# Fitting a helical minibinder to GreA

How does a small, highly charged protein settle against a surface where greasy side chains, acids and exposed backbone lie close together? That was the problem posed by this site on GreA, a transcription elongation factor from candidate-phyla bacteria.

Target sequence: MEKYYLTKKGLGRIEKEHKQLISFREAKTRGETPAIWHSEDVNPEYLAFQEDMSLLEARVSEYEKILRSVELIRKPPKTRRDEVNIGATVIFSVDEQEDTFTIVGSLETNPTEGRISNESLVGSAFMGAKVGDAVEVSSPVKVVYTIMEIRYEL

Starting binder: MSKEVKRDVHKVKLFVDYMQMRKNSNTELLEEIIKLLQEIEHLSEEEQEELVKEILELMKELMKQ

The two are predicted to dock like this:
């Protein structure tokens, strides 16, 4: 069973977007469907409507799949905050230059805001690491990350 | 590689990780960036600096899409 890790804020956003999609689907269902004048005729407006409804239904189904399988990101117990897990903000160095990112689920990534996925190549390599560890990610080019600090601020 | 190049390469790797997880990203441009990254270790430091500049320009182009 696939799981989707979300912060509390992210879950709220997904729930809001899902409700908006449901309302939009209900409005489209009550709207007029292009008439089919003859069984042999295929009019472009009817085909466009069917494609729009199919895309909308797929989006609704995708959100419902996510909502059925959400796992909220929580701070680990204090005894386990010494290792990188989902939700961690990691301060690290690359050749003596410091940087930081926060590990989140795939639905909340934003590289401009320093959020990377626990499932990405770099994010997954950090999982389980501790302060002082050297984390090597070789593809597409080798970079070695030295972990300096792990925080849980969610 | 110099410290500056290593930092830029790290940033590019995070960007590539992000773009590879997205659906419908421009795979041709992204694959070109990845190929250039794979070549960088075999270049002189001057060539590495030039290649990083080229990679950063390609990233800007990819972000416009």
């Amino acid at each position: 069973m696939e799981k989707y890790y979300l912060t509390k804020k992210g879950l709220g956003r997904i729930e809001k977007e899902h409700k908006q999609l449901i309302s939009f689907r209900e409005a489209k269902t009550r709207g007029e469907t292009p008439a089919i004048w003859h069984s042999e005729d295929v009019n472009p407006e009817y085909l466009a409507f069917q494609e729009d409804m199919s895309l909308l239904e797929a989006r609704v189904s995708e959100y419902e799949k996510i909502l059925r399988s959400v796992e909220l990101i929580r701070k680990p117990p204090k005894t386990r905050r010494d290792e990188v897990n989902i939700g961690a903000t990691v301060i690290f160095s690359v050749d003596e230059q410091e940087d930081t990112f926060t590990i989140v689920g795939s639905l909340e990534t934003n590289p401009t805001e320093g959020r990377i996925s626990n499932e990405s190549l770099v994010g997954s390599a950090f999982m389980g690491a501790k302060v002082g560890d050297a984390v090597e990610v070789s593809s597409p080019v080798k970079v070695v990350y030295t972990i300096m600090e792990i925080r849980y601020e969610l | 590689m110099s410290k500056e190049v290593k930092r830029d390469v790290h940033k590019v790797k995070l960007f590539v990780d992000y773009m590879q997880m997205r659906k419908n990203s421009n795979t041709e441009l992204l694959e070109e960036i990845i190929k250039l990254l794979q070549e960088i270790e075999h270049l002189s430091e001057e060539e590495q600096e030039e290649l990083v500049k080229e990679i950063l320009e390609l990233m800007k182009e990819l972000m416009k899409q």

The binder's first helix ran across the target's strands and loops, while its second met the loop around P140. The binder had 65 residues, so every higher residue number here belongs to the target. All structures and effects came from computation, with no experiment behind them. Each round mutated the best design so far, called the parent.

## Round 1: D to A at position 17

With D to A at position 17, the design was predicted to bind far worse. The binder's D17 had rested against S120, L121 and V122, hydrogen-bonding to the V122 backbone. Alanine cannot make that bond, and the variant could not be placed reliably on the target.

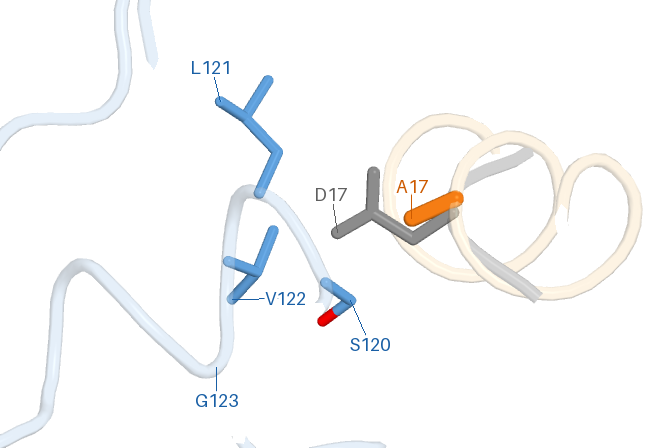
D to A at position 17, overlaid on the parent's pose near S120, L121 and V122, with the old side chain gray, the new one orange and target residues blue. Dashes in these pictures mark polar contacts in a single prediction; a bond that most other predictions lack is treated as absent in the text.

## Round 2: E to K at position 41

Swapping E to K at position 41 gave an expected weaker binder. E41, on the second helix, had touched the target's V141. Repulsion between the new lysine and nearby K142 was plausible, but the variant's pose was too uncertain to tell.

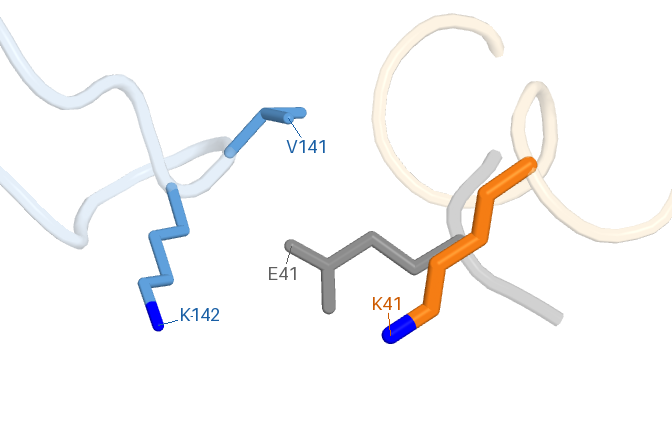
E to K at position 41, beside the target's V141 and K142.

## Round 3: D to I at position 17, E to W at position 41

Combining D to I at position 17 with E to W at position 41 was predicted to make binding much worse. Hydrophobic side chains replaced the acids facing V122 and V141, and no trustworthy pose emerged. The two effects could not be separated.

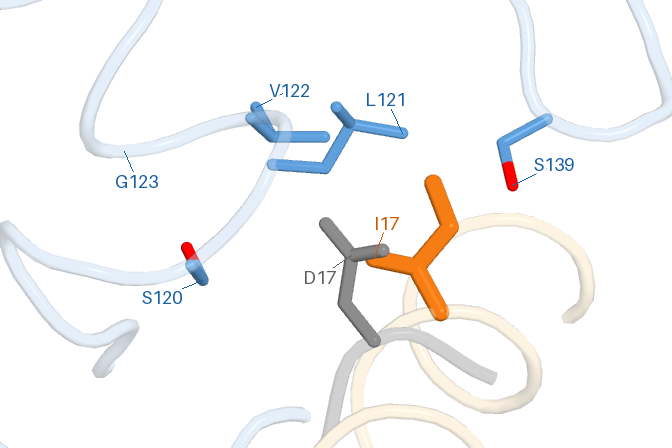
D to I at position 17, near the target's S120, L121, V122 and S139.

## Round 4: D to G at position 17

A far weaker binder was expected from D to G at position 17, and its placement was again uncertain. Glycine offers no side chain to bond with V122 and tends to loosen helices. This parent seemed to depend on its aspartate.

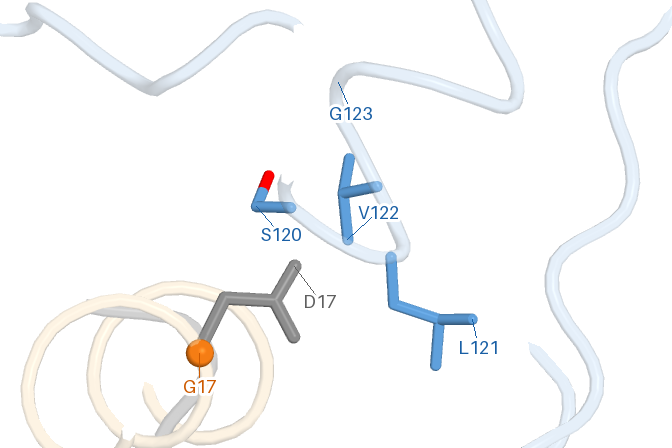
D to G at position 17, overlaid on the parent's pose by the target's S120 to G123.

## Round 5: K to M at position 6

The K to M mutation at position 6 was predicted to bind far better, and it became the parent. K6 had formed a salt bridge with the target's D95. Methionine gave that up but still touched D95 and also reached V94. The binder's V9 picked up V141, although D17 lost its packing against V122. Covering valines probably paid more than a charge pair that water could compete for.

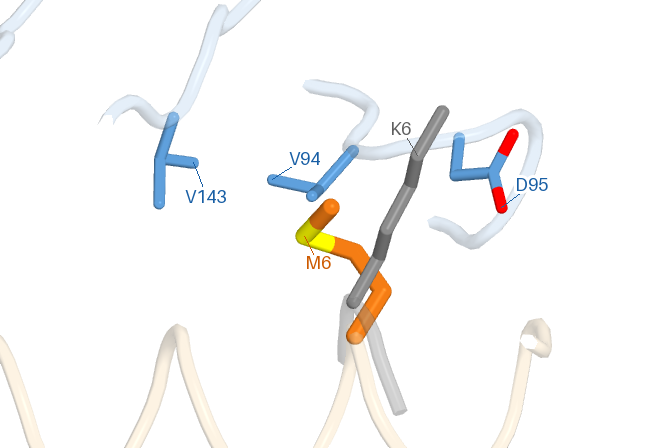
K to M at position 6, with the target's V94, D95 and V143.

## Round 6: M to A at position 6, M to I at position 21

Together, M to A at position 6 and M to I at position 21 were predicted to bind much worse. A6 no longer reached V94, and the binder's H10 lost its hydrogen bond to Y145. I21 kept the contacts with S117, E119 and S120 and added S106. Shortening position 6 was a likely culprit, though it was not tested alone.

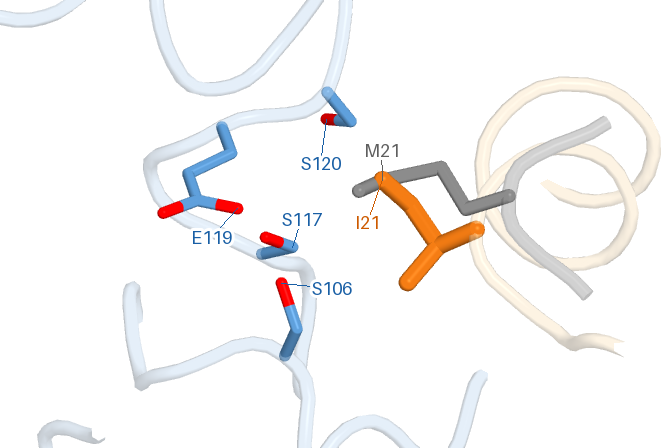
M to I at position 21, among the target's S106, S117, E119 and S120.

## Round 7: K to L at position 13

Changing K to L at position 13 produced an expected stronger binder, the next parent. K13 had lain among V122, V137, P140 and V143 while hydrogen-bonding to the backbone of V137, S139 and V141. Leucine dropped those bonds but kept the hydrophobic neighbours, presumably sparing the cost of burying a charge. The binder's D17 regained its packing with V122, and I34 met P140.

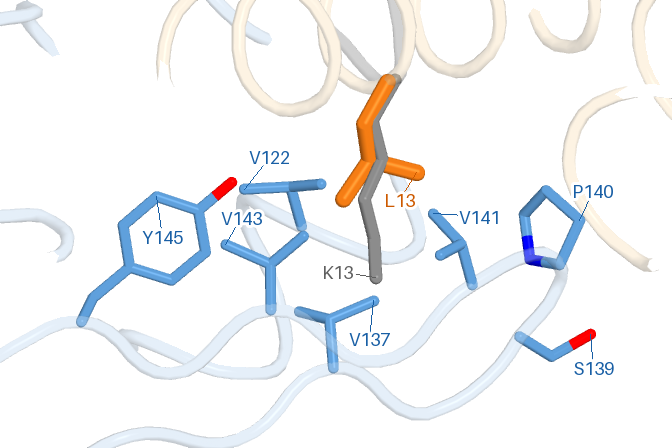
K to L at position 13, surrounded by the target's V122, V137, P140 and V143.

## Round 8: H to V at position 10, L to M at position 13

Pairing H to V at position 10 with L to M at position 13 left predicted binding about the same, so the parent stayed. V10 retained F92 and V94 but lost histidine's hydrogen bonds to D99 and Y145. M13 traded V122 for S139 and V141. The binder's K11 lost its salt bridge to D99, while R7 gained a hydrogen bond to Q97. Gains and losses may have cancelled.

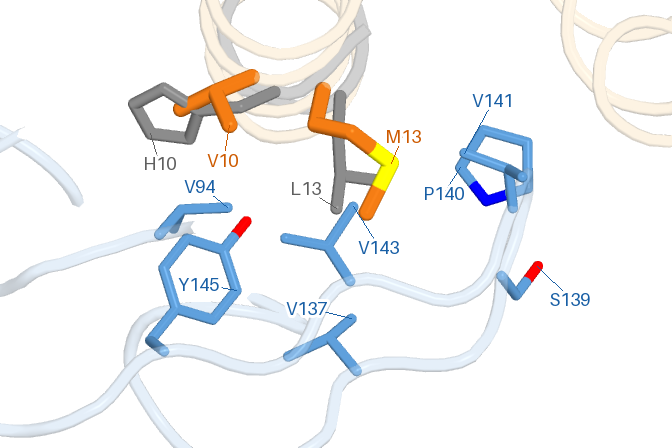
H to V at position 10 and L to M at position 13, near the target's V94, V137, V143 and Y145.

## Round 9: Q to E at position 38

Predicted binding hardly moved with Q to E at position 38. These similarly shaped side chains both leaned against the target's P140, which has no charge to tell them apart. The parent kept glutamine.

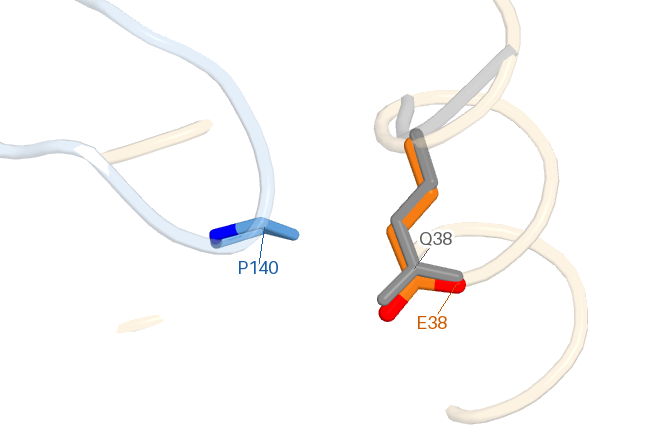
Q to E at position 38, next to the target's P140.

## Round 10: L to I at position 14

L to I at position 14 was expected to bind about as well as the parent and was not kept. Both isomers contacted F101 and V122, suggesting that this hydrophobic patch accepted either branching pattern.

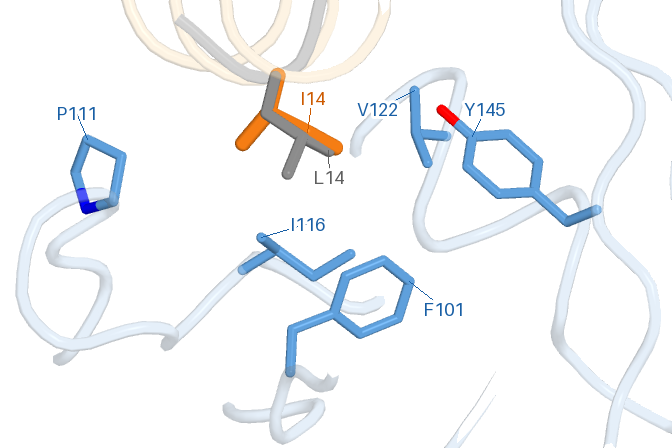
L to I at position 14, with the target's F101, V122 and Y145.

## Round 11: E to A at position 41

Trimming E to A at position 41 made no real difference to predicted binding. In this parent, E41 touched V141 and hydrogen-bonded to the K142 backbone. Alanine held no lasting contact, so those interactions apparently added little. E41 remained.

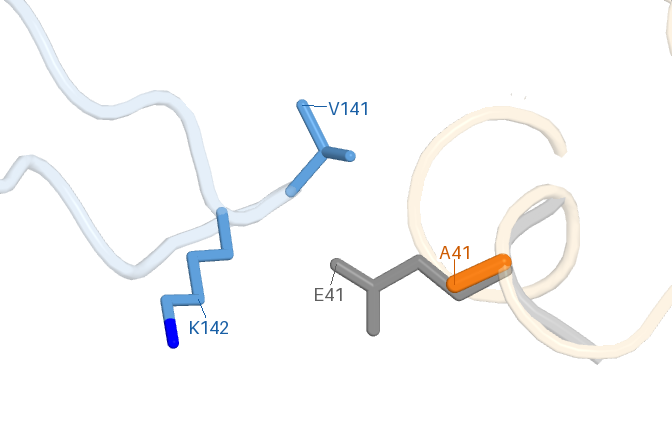
E to A at position 41, opposite the target's V141 and K142.

## Round 12: E to D at position 41

The prediction was also level for E to D at position 41, leaving the parent in place. The shorter acid only grazed V141 and K142. The earlier setback with lysine may therefore have reflected its positive charge, or a more fragile parent.

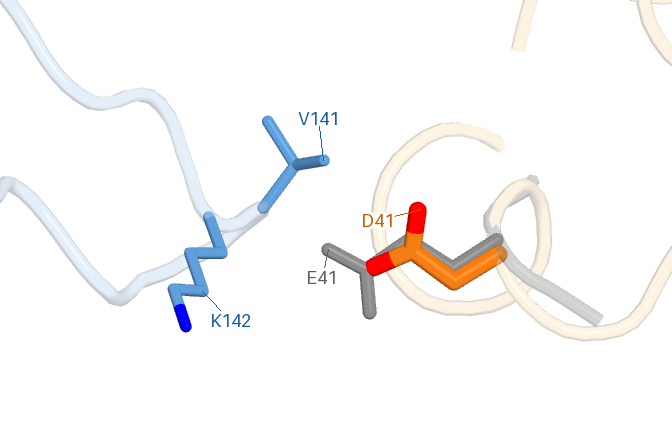
E to D at position 41, near the target's V141 and K142.

## Round 13: L to M at position 14, Q to D at position 38

A weaker binder was expected from L to M at position 14 plus Q to D at position 38. M14 kept F101 and V122 and added Y145, but the short D38 scarcely reached P140, and the binder's D17 lost its packing with S120. Either mutation could have been responsible.

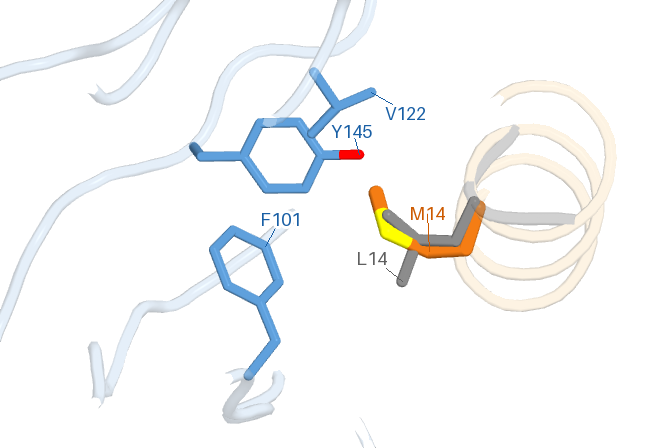
L to M at position 14, beside the target's F101, V122 and Y145.

## Round 14: R to F at position 7, K to R at position 35

The design with R to F at position 7 and K to R at position 35 was predicted to bind better, and both were carried forward. R7 had only brushed Q97, whereas the phenyl ring lay against Q97 and D99. Even polar side chains have carbon stretches that a ring can cover. Neither residue at position 35 had a steady target contact, making F7 the likelier contributor, though no variant isolated it.

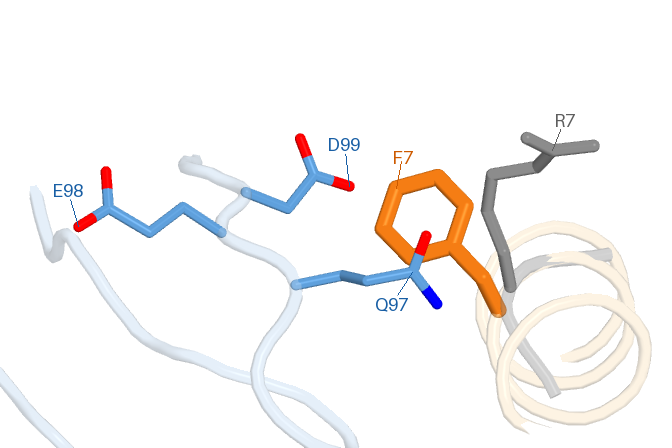
R to F at position 7, alongside the target's Q97, E98 and D99.

## Round 15: M to E at position 21

With M to E at position 21, expected binding was essentially unchanged, and methionine stayed. M21 had rested against E119 and S120. Glutamate instead hydrogen-bonded to S117 but sat near the like charge of E119, which perhaps offset the benefit.

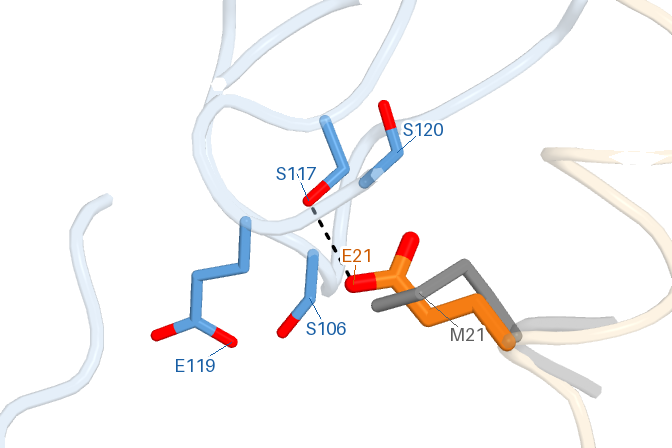
M to E at position 21, near the target's S117, E119 and S120.

## Round 16: D to A at position 17

Repeated on the current parent, D to A at position 17 was predicted to bind about equally well and was not adopted. D17 had hydrogen-bonded to S120 and to the backbone of L121 and V122, while alanine merely touched L121. The contrast with round 1 suggested that the mutations gained since then could hold the helix without those bonds.

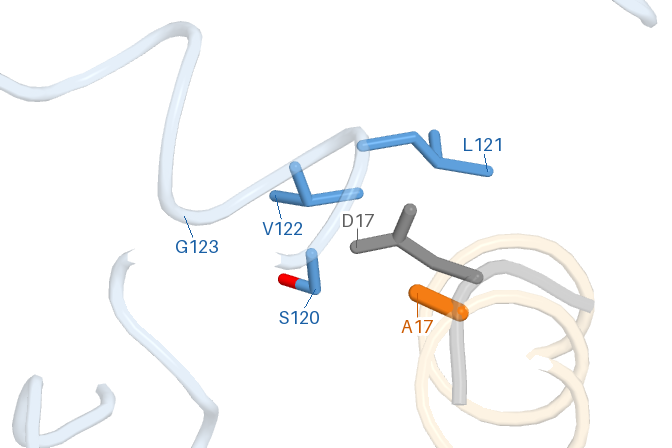
D to A at position 17, facing the target's S120, L121 and V122.

## Round 17: L to F at position 13, L to F at position 37

Two mutations, L to F at position 13 and L to F at position 37, yielded an expected far weaker binder. F13 gained S139 and V141 but lost P140, while F37 kept P140 and V141. The binder's I34 also left P140, and D17 lost its packing with V122. Either ring, or both, may have crowded the loop.

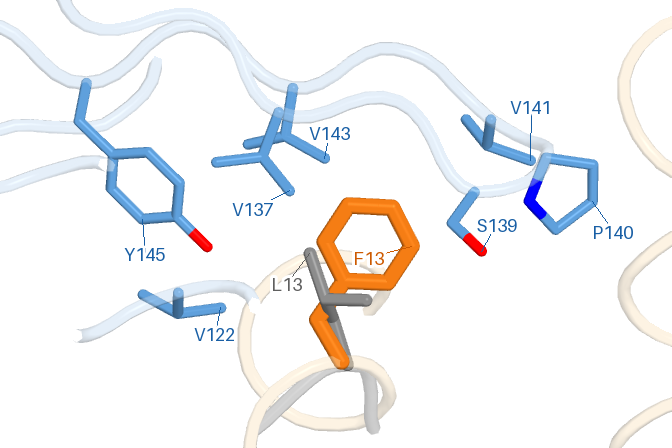
L to F at position 13, among the target's V122, V137, P140 and V143.

## Round 18: L to Y at position 37

On its own, L to Y at position 37 was predicted to bind worse. Leucine had touched P140 and V141, but tyrosine kept only V141. The binder's L13 and I34 also lost P140, and M6 lost V143, so the larger ring seemed to disturb packing well beyond its own position.

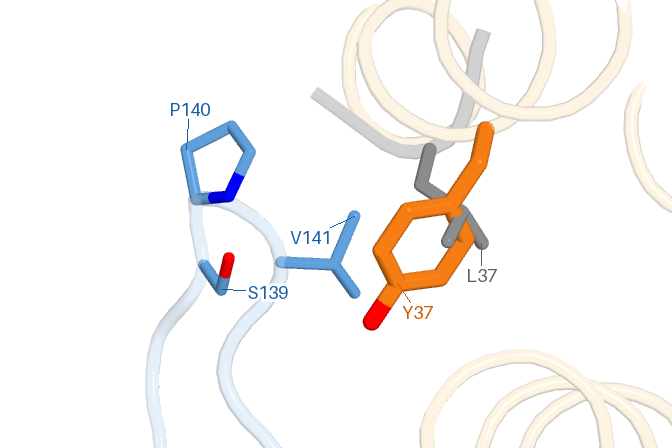
L to Y at position 37, by the target's S139, P140 and V141.

## What this target wants

The best design came from round 14 and was predicted to bind far better than the start, with a confidently modelled interface. It carried K to M at position 6, R to F at position 7, K to L at position 13 and K to R at position 35.

Final binder: MSKEVMFDVHKVLLFVDYMQMRKNSNTELLEEIIRLLQEIEHLSEEEQEELVKEILELMKELMKQ

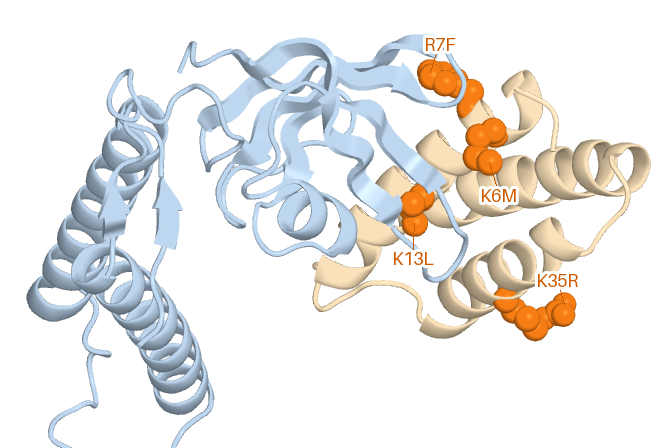
The final complex, with the target pale blue, the binder pale orange and the side chains that differ from the start as orange spheres.

The predictions favored a largely hydrophobic face on the binder's first helix: methionine at position 6 against V94 and V143, leucine at 13 among V122, V137, P140 and V143, and leucine or isoleucine at 14 against F101. Phenylalanine at 7 probably helped along Q97 and D99. H10 bonded to D99 and Y145, though its own worth was never isolated. Aspartate at 17, bonding to the backbone around V122, was the safest choice, crucial at the start but replaceable by alanine later.

On the second helix, the predictions favored leucine at 37 against P140 and V141. Positions 21, 38 and 41 each tolerated some substitution. They argued against lysine at 6, 13 and 41, and against aromatic bulk crowding the target's P140 loop.